Editing a nanobody against NADH-flavin reductase

The target is NADH-flavin reductase from Betaproteobacteria: MVVGGAGSLEVAPGVQLVDTPEFPEQWKASALGAREALNLLRAETELNWTLLSPSAMLQPGQRTGQFRLGKDQLLVDAEGNSHISVEDYAVAMIDELEKGEHPRSRFTVGY

The starting nanobody, numbered sequentially like the target, is: QVQLVESGGGLVQAGGSLRLSCAASGATVSDLLMTWFRQAPGKEREFVAAVYPSGGSTTYLPSVKGRFTISRDNAKNTVYLQMSSLKPEDTAVYYCGGGKGRYSLADEDYDYWGQGTQVTVSS

Folding the sequences together gives this model.
Amino acid sequence: MVVGGAGSLEVAPGVQLVDTPEFPEQWKASALGAREALNLLRAETELNWTLLSPSAMLQPGQRTGQFRLGKDQLLVDAEGNSHISVEDYAVAMIDELEKGEHPRSRFTVGY
Amino acid sequence: QVQLVESGGGLVQAGGSLRLSCAASGATVSDLLMTWFRQAPGKEREFVAAVYPSGGSTTYLPSVKGRFTISRDNAKNTVYLQMSSLKPEDTAVYYCGGGKGRYSLADEDYDYWGQGTQVTVSS
């Protein structure tokens, strides 16, 4: 299980979040590194890897147990925000460790 | 009542240029994520280019980057798409969209739409 970044999530088909001008410059080098790590994992043929990308905003909040899962597209709520609490990110991670529903893939979590 | 009206479409030979316009009323274009989409026959609507509300930064579909330029004229409350080096695969109905969000460029997350303008690029 790998902690991923949000930068390689798509905001539209063919357009990744890290490649948009609204992506904070201070995080860009880290996000590009995380994208390259995912690319390397996708070439892996022996390890049973899973990577969980957060929403655009990952911050301390509450453990609600109520969130959505996605694949490669950035999740946004009805107000256009992309967020998940650290607590619920951890719930999604533990759920996957127990269930194994995303073998050899990246998934994402958001409200 | 927000209205977006596209114009400037037409028939053009490959390698040619067109400028599309999206005139807005009932909202200020600098307050919205103003975006061009296109839809070719039998395909889903796809993102082409956006200009962001705050500082007016832009993002592009990779296949049009360097050929297309989105711009905004706040005095005229109008957004433009300057298209150059046009290819037959650019043939589509081009739509202007306006969104209140800041992250998603997916068409289901936009609030306002124009009627579309046809662009046809002949070989």
């Amino acid at each position: 299980m790998v902690v991923g970044g949000a930068g390689s999530l798509e905001v539209a088909p063919g357009v990744q979040l890290v490649d948009t001008p609204e992506f904070p410059e201070q995080w860009k080098a880290s996000a590009l590194g995380a994208r390259e790590a995912l690319n390397l994992l996708r070439a892996e043929t022996e390890l049973n890897w899973t990577l969980l990308s957060p929403s655009a905003m990952l911050q301390p909040g509450q453990r609600t147990g109520q969130f959505r899962l996605g694949k490669d597209q950035l999740l946004v709520d009805a107000e256009g925000n992309s967020h998940i609490s650290v607590e619920d990110y951890a719930v999604a991670m533990i759920d996957e460790l127990e269930k194994g529903e995303h073998p050899r893939s990246r998934f994402t979590v958001g409200y | 009542q927000v209205q977006l009206v596209e114009s400037g479409g037409g028939l053009v030979q490959a390698g040619g240029s067109l400028r599309l316009s999206c005139a807005a009323s009932g909202a200020t274009v600098s307050d919205l994520l103003m975006t061009w989409f296109r839809q070719a026959p039998g395909k889903e609507r796809e993102f082409v280019a956006a200009v962001y509300p705050s500082g007016g930064s832009t993002t592009y579909l990779p296949s049009v980057k360097g050929r297309f330029t989105i711009s905004r004229d706040n005095a005229k409350n109008t957004v433009y798409l300057q298209m150059s080096s046009l290819k037959p695969e650019d043939t589509a109905v081009y739509y202007c969209g306006g969104g209140k969000g800041r992250y998603s460029l997916a068409d289901e997350d936009y609030d306002y739409w124009g009627q579309g303008t046809q662009v046809t690029v002949s070989s």

Every structure and outcome here is a prediction, and none rests on a measurement.

What happens when the binder's serine 54 and aspartate 109 both change to arginine? Predicted affinity falls, and the starting design remains the baseline, the best design so far. Ser54 in CDR2 has no lasting contact, while Asp109 in CDR3 only grazes target Val76. The variant cannot be placed reliably on the target, and such sparse contacts do not explain the loss.

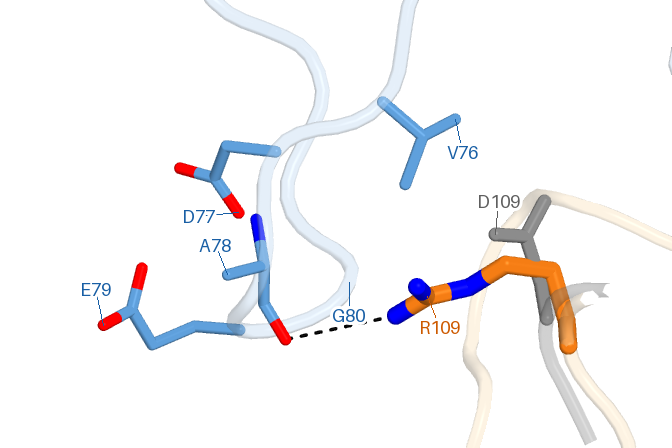
Aspartate 109 to arginine near target Val76 through Gly80, with the old side chain gray, the new one orange and target residues blue. The close-ups each come from a single predicted structure, whose polar contacts are dashed; the discussion ignores those that don't recur across predictions.

How does the binder respond to changing serine 57 to asparagine and threonine 58 to tryptophan? It underperforms heavily in silico. In the baseline's CDR2, Ser57 rests against target Pro21 and Thr58 brushes it. No dependable arrangement emerges for the variant, perhaps because there is little room for larger side chains beside the rigid proline.

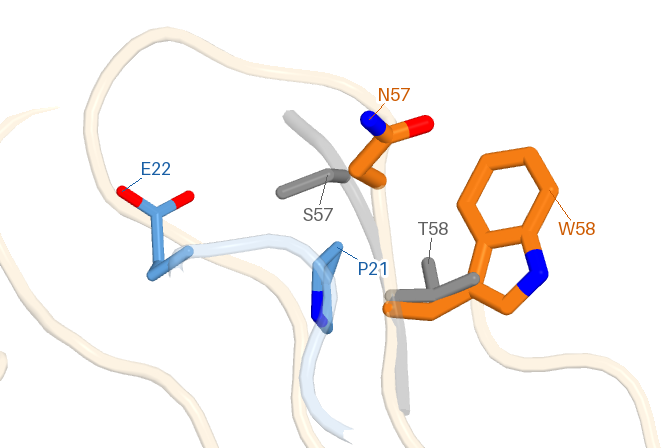
Serine 57 to asparagine and threonine 58 to tryptophan, overlaid on the baseline pose near target Pro21 and Glu22.

What follows from changing tyrosine 52 to phenylalanine, arginine 102 to glutamate and serine 104 to tyrosine? Predicted affinity falls sharply, and the binder's placement becomes uncertain. Its Tyr52, in CDR2, lies against target Pro21 and Glu22. In CDR3, Arg102 skims target Gly80 and Ser104 meets target Val76. The lost hydroxyl, the negative charge near an acidic surface or the added bulk could each be responsible.

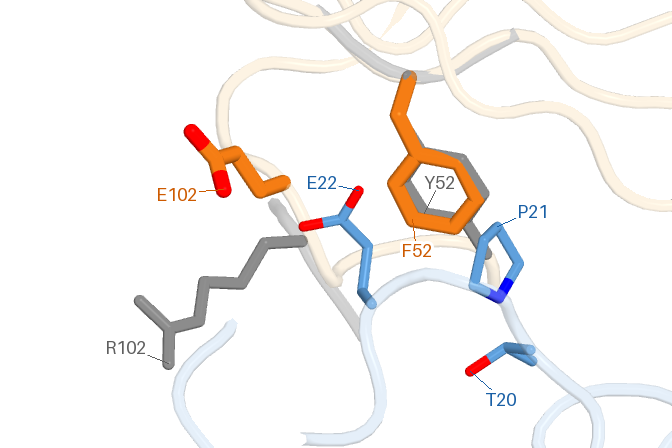
Tyrosine 52 to phenylalanine and arginine 102 to glutamate, overlaid on the baseline pose near target Thr20, Pro21 and Glu22.

What if a step takes tyrosine 52 to arginine, threonine 59 to phenylalanine and alanine 106 to tyrosine? The variant underperforms by a wide margin in silico, with no trustworthy pose. The edits remove the binder's ring from target Pro21, enlarge a CDR2 residue that lightly touches target Val15 and Asp19 through Pro21, and replace a CDR3 alanine whose backbone hydrogen-bonds to target Val11. Their effects cannot be separated.

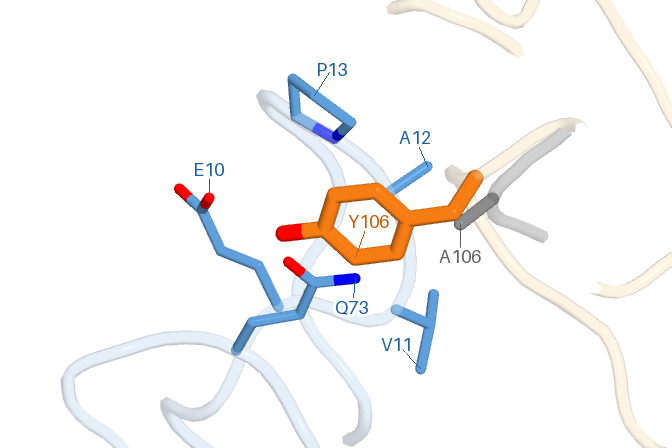
Alanine 106 to tyrosine, overlaid on the baseline pose near target Glu10 through Pro13 and Gln73.

How does tyrosine 52 to phenylalanine fare alongside glycine 101 to lysine? There is a large fall in predicted affinity, and the new contacts are unresolved. Phenylalanine keeps a ring for target Pro21 but offers no hydroxyl near Glu22. The binder's Gly101 just reaches target Gly80, so lysine might also crowd that spot or alter the turn of CDR3.

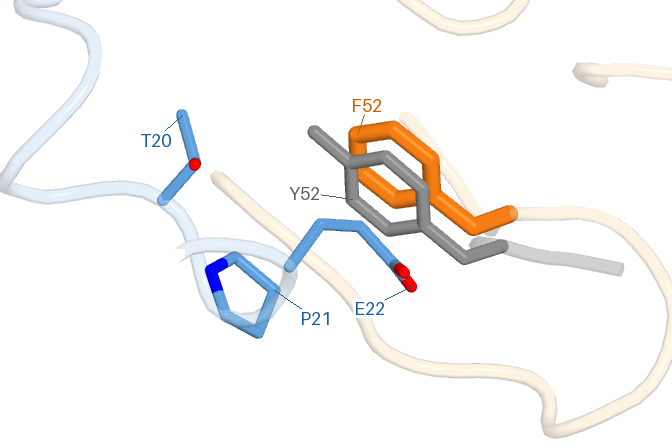
Tyrosine 52 to phenylalanine beside target Thr20, Pro21 and Glu22.

What comes of changing threonine 58 to serine, tyrosine 103 to lysine and serine 104 to glycine? In silico, the design greatly underperforms and finds no clear pose. The binder's Tyr103 nestles among target Leu17, Ala56, Leu74, Asn81 and Ser82, a partly nonpolar patch that probably suits a ring better than a charged chain. The other edits trim side chains near target Pro21 and Val76 and may contribute.

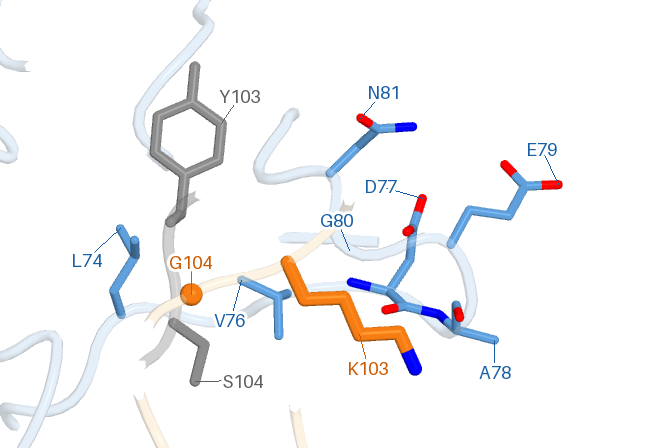
Tyrosine 103 to lysine and serine 104 to glycine, overlaid on the baseline pose near target Leu74 and Val76 through Asn81.

What is the effect of threonine 59 to valine with alanine 106 to leucine? Predicted affinity rises, and both edits enter the baseline. The binder's Val59, with a methyl in place of a hydroxyl, trades light contacts for firmer packing against target Thr20. Its Leu106 reaches target Gln73, although alanine's backbone hydrogen bond to Val11 is no longer seen. Better packing at either position may explain the gain.

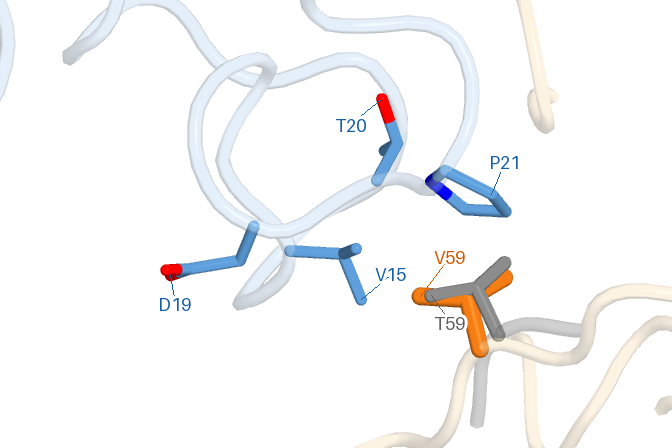
Threonine 59 to valine beside target Val15, Asp19, Thr20 and Pro21.

Where do serine 57 to glycine and tyrosine 110 to phenylalanine lead? The variant outperforms the baseline in silico and replaces it. The binder's Gly57 only brushes target Pro21, which serine sat firmly against, and position 110 in CDR3 has no persistent contact before or after. The contacts do not explain this improvement.

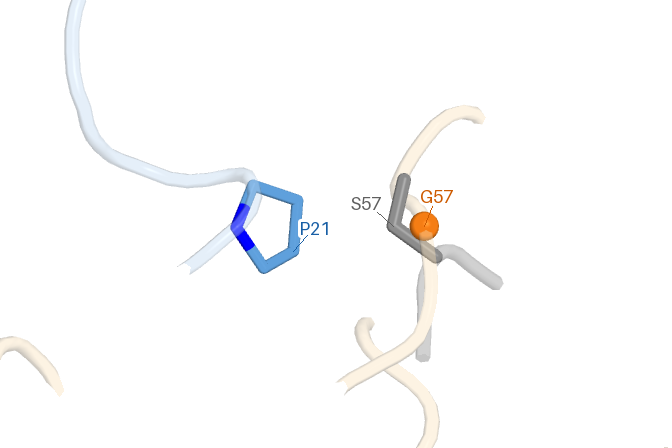
Serine 57 to glycine beside target Pro21.

What happens when CDR3 has arginine 102 changed to tryptophan, tyrosine 103 to phenylalanine and leucine 106 to valine? Predicted affinity falls steeply, leaving no reliable model of the complex. In the current baseline, the binder's Arg102 hydrogen-bonds to target Asn81. This step replaces that donor, strips the hydroxyl from the ring beside target Leu74 and Ser82, and shortens the side chain reaching target Gln73. Any of these could matter.

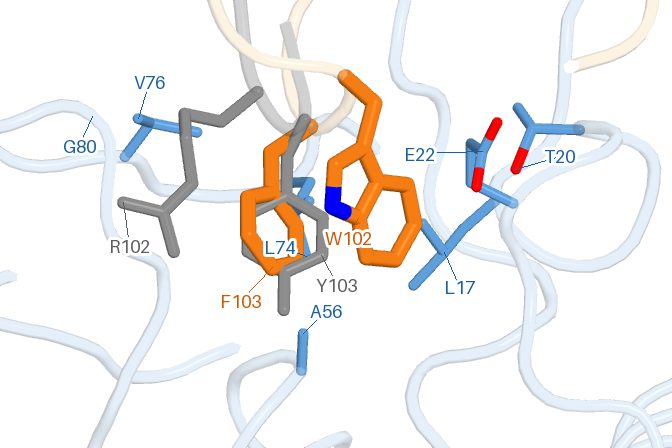
Tyrosine 103 to phenylalanine and arginine 102 to tryptophan near target Leu17, Glu22, Ala56 and Leu74.

How about valine 59 to tyrosine with arginine 102 to lysine? The pair underperforms severely in silico, and its pose is in doubt. Tyrosine may be too large for the space the binder's Val59 occupies beside target Thr20. Lysine keeps the positive charge but may not reproduce arginine's hydrogen bond to target Asn81.

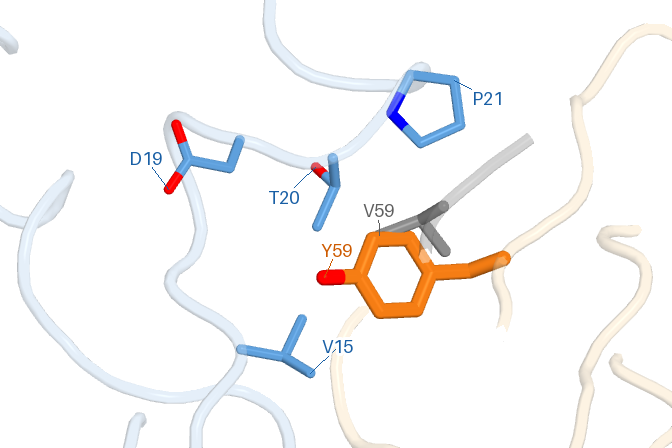
Valine 59 to tyrosine beside target Val15, Asp19, Thr20 and Pro21.

What results from tyrosine 52 to histidine and leucine 105 to isoleucine? Predicted affinity falls far below the baseline, with no settled placement. The binder's Leu105, in CDR3, both packs against target Val11 and shares a backbone hydrogen bond with it. Isoleucine branches closer to the backbone and could disturb that pairing, while histidine offers target Pro21 a smaller, more polar ring.

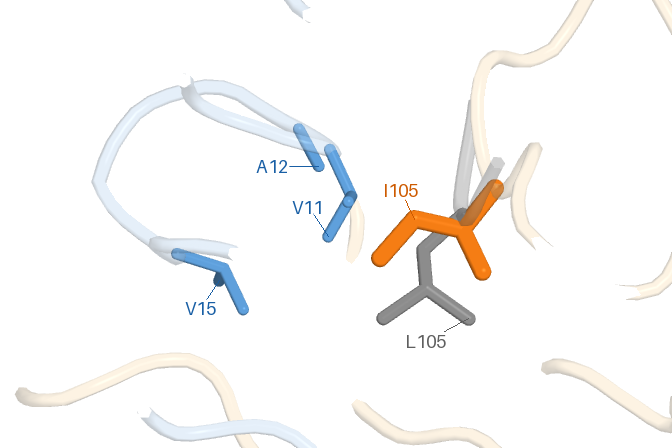
Leucine 105 to isoleucine beside target Val11, Ala12 and Val15.

What if valine 59 returns to threonine while glutamate 108 changes to threonine? This variant underperforms in silico. The binder's Thr59 gives up firm packing against target Thr20 for glancing contacts with Val15, Asp19, Thr20 and Pro21. Position 108 in CDR3 makes no stable contact in either form. Looser packing is a possible cause, but so is an indirect effect of removing the glutamate.

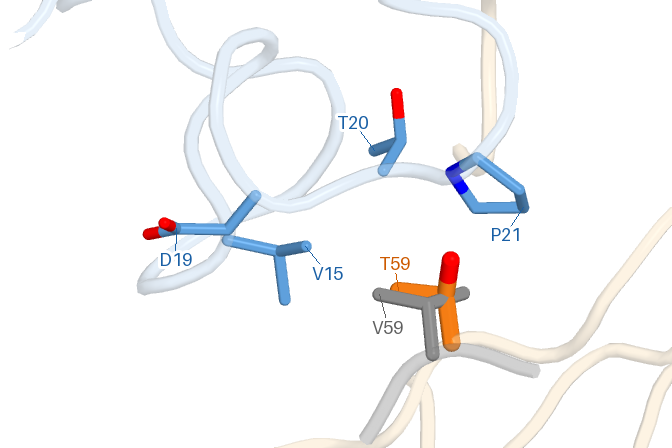
Valine 59 to threonine beside target Val15, Asp19, Thr20 and Pro21.

How do tyrosine 103 to leucine and serine 104 to aspartate affect the design? Its predicted affinity falls a long way. The binder's Leu103 still meets target Asn81 and Ser82 but loses Leu17, Ala56 and Leu74. Its Asp104 presses against target Val11 and Val76, which serine only grazes in this baseline, while its Val59 loses the packing against target Thr20. This suggests that closer contact at 104 cannot replace the ring's reach into the nonpolar patch, though a charge beside valines may carry its own cost.

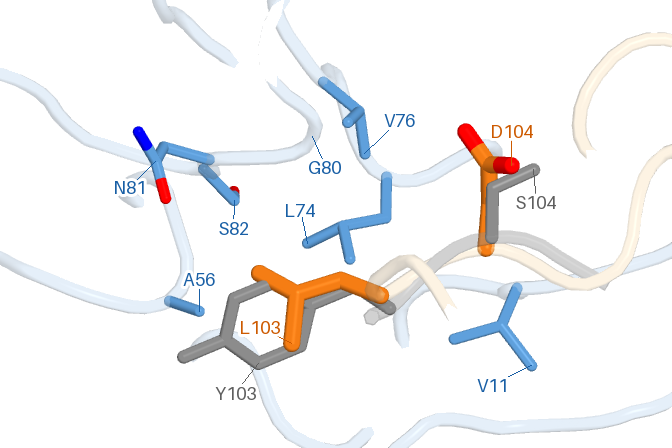
Tyrosine 103 to leucine and serine 104 to aspartate near target Val11, Ala56, Leu74, Val76, Asn81 and Ser82.

What do tyrosine 52 to isoleucine and leucine 105 to glutamate do together? The result underperforms badly in silico and cannot be positioned with confidence. Isoleucine lacks the flat face that tyrosine presents to target Pro21 and Glu22, and glutamate brings a charge to nonpolar target Val11. Both are plausible mismatches.

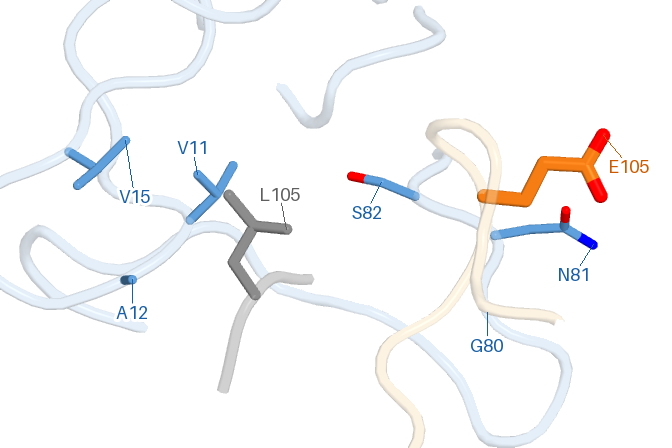
Leucine 105 to glutamate, overlaid on the baseline pose near target Val11, Ala12, Val15 and Gly80 through Ser82.

What happens with aspartate 31 to isoleucine, valine 59 to threonine and leucine 106 to tyrosine? Predicted affinity rises, and all three edits join the baseline. The binder's Tyr106 keeps the contact with target Gln73 and spreads across Val11, Ala12 and Pro13, a nonpolar stretch suited to a broad ring. Its Thr59 returns to light contacts, and position 31 in CDR1 has no steady partner either way.

Elsewhere in the binder, Arg102 gains a salt bridge to target Glu22, Tyr103 exchanges target Asn81 for Glu22, and Ser104 settles against target Val76. Tyr106 is a likely contributor, though it is not tested alone. Its earlier appearance in a losing step may reflect the accompanying edits at 52 and 59, or the different baseline.

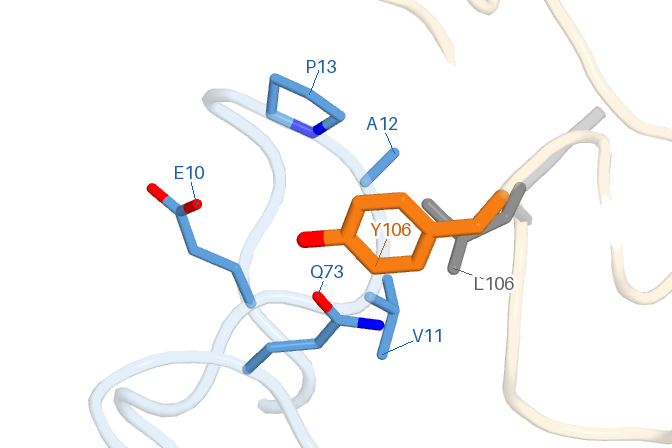
Leucine 106 to tyrosine beside target Glu10 through Pro13 and Gln73.

Where does a step with isoleucine 31 to aspartate, tyrosine 103 to arginine and tyrosine 106 to alanine leave the binder? It underperforms greatly in silico, without a credible pose. Alanine cannot span target Val11 through Pro13 and Gln73, and arginine introduces charge where a ring meets target Leu17, Ala56 and Leu74. These seem likelier causes than the edit at 31, which has no lasting contact to lose.

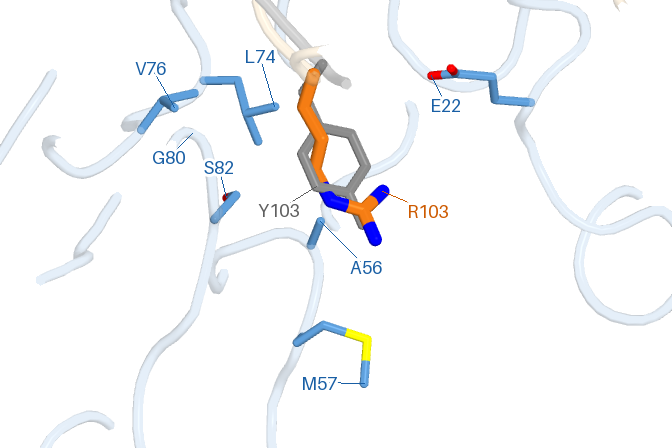
Tyrosine 103 to arginine near target Glu22, Ala56, Met57, Leu74 and Ser82.

What follows from tyrosine 106 to histidine with aspartate 109 to valine? Predicted affinity falls sharply. The binder's His106 keeps target Ala12, Pro13 and Gln73 and adds a hydrogen bond to Gln73, but no longer covers Val11. Its Val109 loses aspartate's faint touch on target Val76, and its Tyr103 shifts from target Glu22 back to Asn81. Nonpolar coverage may be worth more here than the new hydrogen bond, although both steps that replace Asp109 lose ground, so that edit may share the blame.

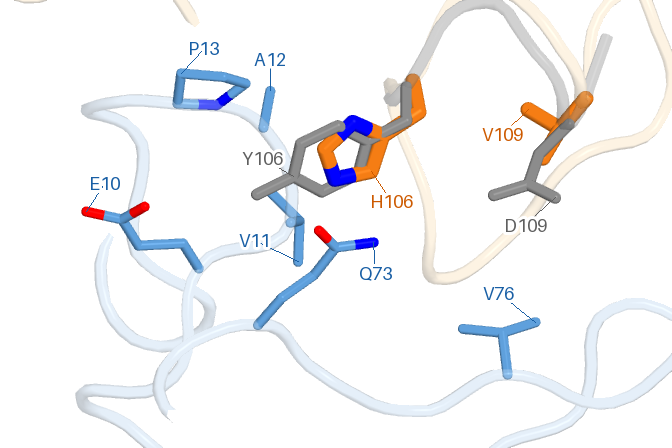
Tyrosine 106 to histidine and aspartate 109 to valine near target Glu10 through Pro13, Gln73 and Val76.

The best design overall carries aspartate 31 to isoleucine, serine 57 to glycine, alanine 106 to tyrosine and tyrosine 110 to phenylalanine, with position 59 back at threonine. It far outperforms the starting nanobody in silico, and its interface is modelled with confidence.

Its sequence is: QVQLVESGGGLVQAGGSLRLSCAASGATVSILLMTWFRQAPGKEREFVAAVYPSGGGTTYLPSVKGRFTISRDNAKNTVYLQMSSLKPEDTAVYYCGGGKGRYSLYDEDFDYWGQGTQVTVSS

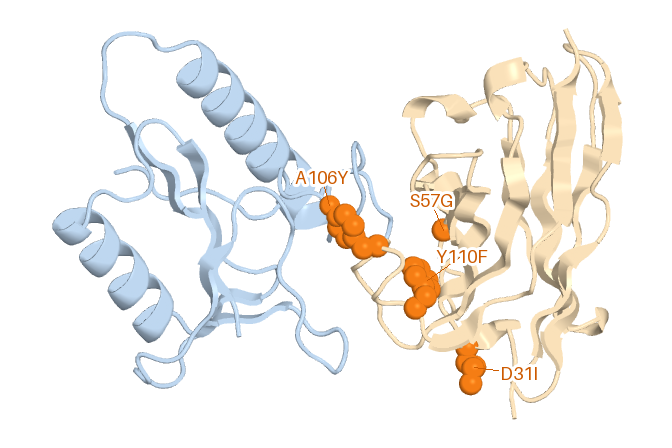
The whole final complex, with the target pale blue, the binder pale orange and side chains that differ from the start as orange spheres.

Against this target, the predictions favor aromatic rings laid on nonpolar patches and prolines. The binder's Tyr103 covers target Leu17, Glu22, Ala56, Leu74 and Ser82, and its Tyr106 covers target Val11 through Pro13 and Gln73. Outside CDR3, Tyr52 lies against target Pro21 and Glu22, and the unedited framework Phe47 against target Ala12 and Val15. Around these rings, the favored binder has arginine at 102 to pair with target Glu22, a small serine at 104 beside target Val76, and leucine at 105 for packing and backbone hydrogen bonding with target Val11.

The predictions disfavor replacing Tyr52, Arg102, Tyr103 or Leu105 in the binder, even with similar residues. They also weigh against shrinking position 106, placing acids at 102, 104 or 105, and adding large rings at 58 or 59. Because every step combines edits, these preferences are inferred from patterns across the designs.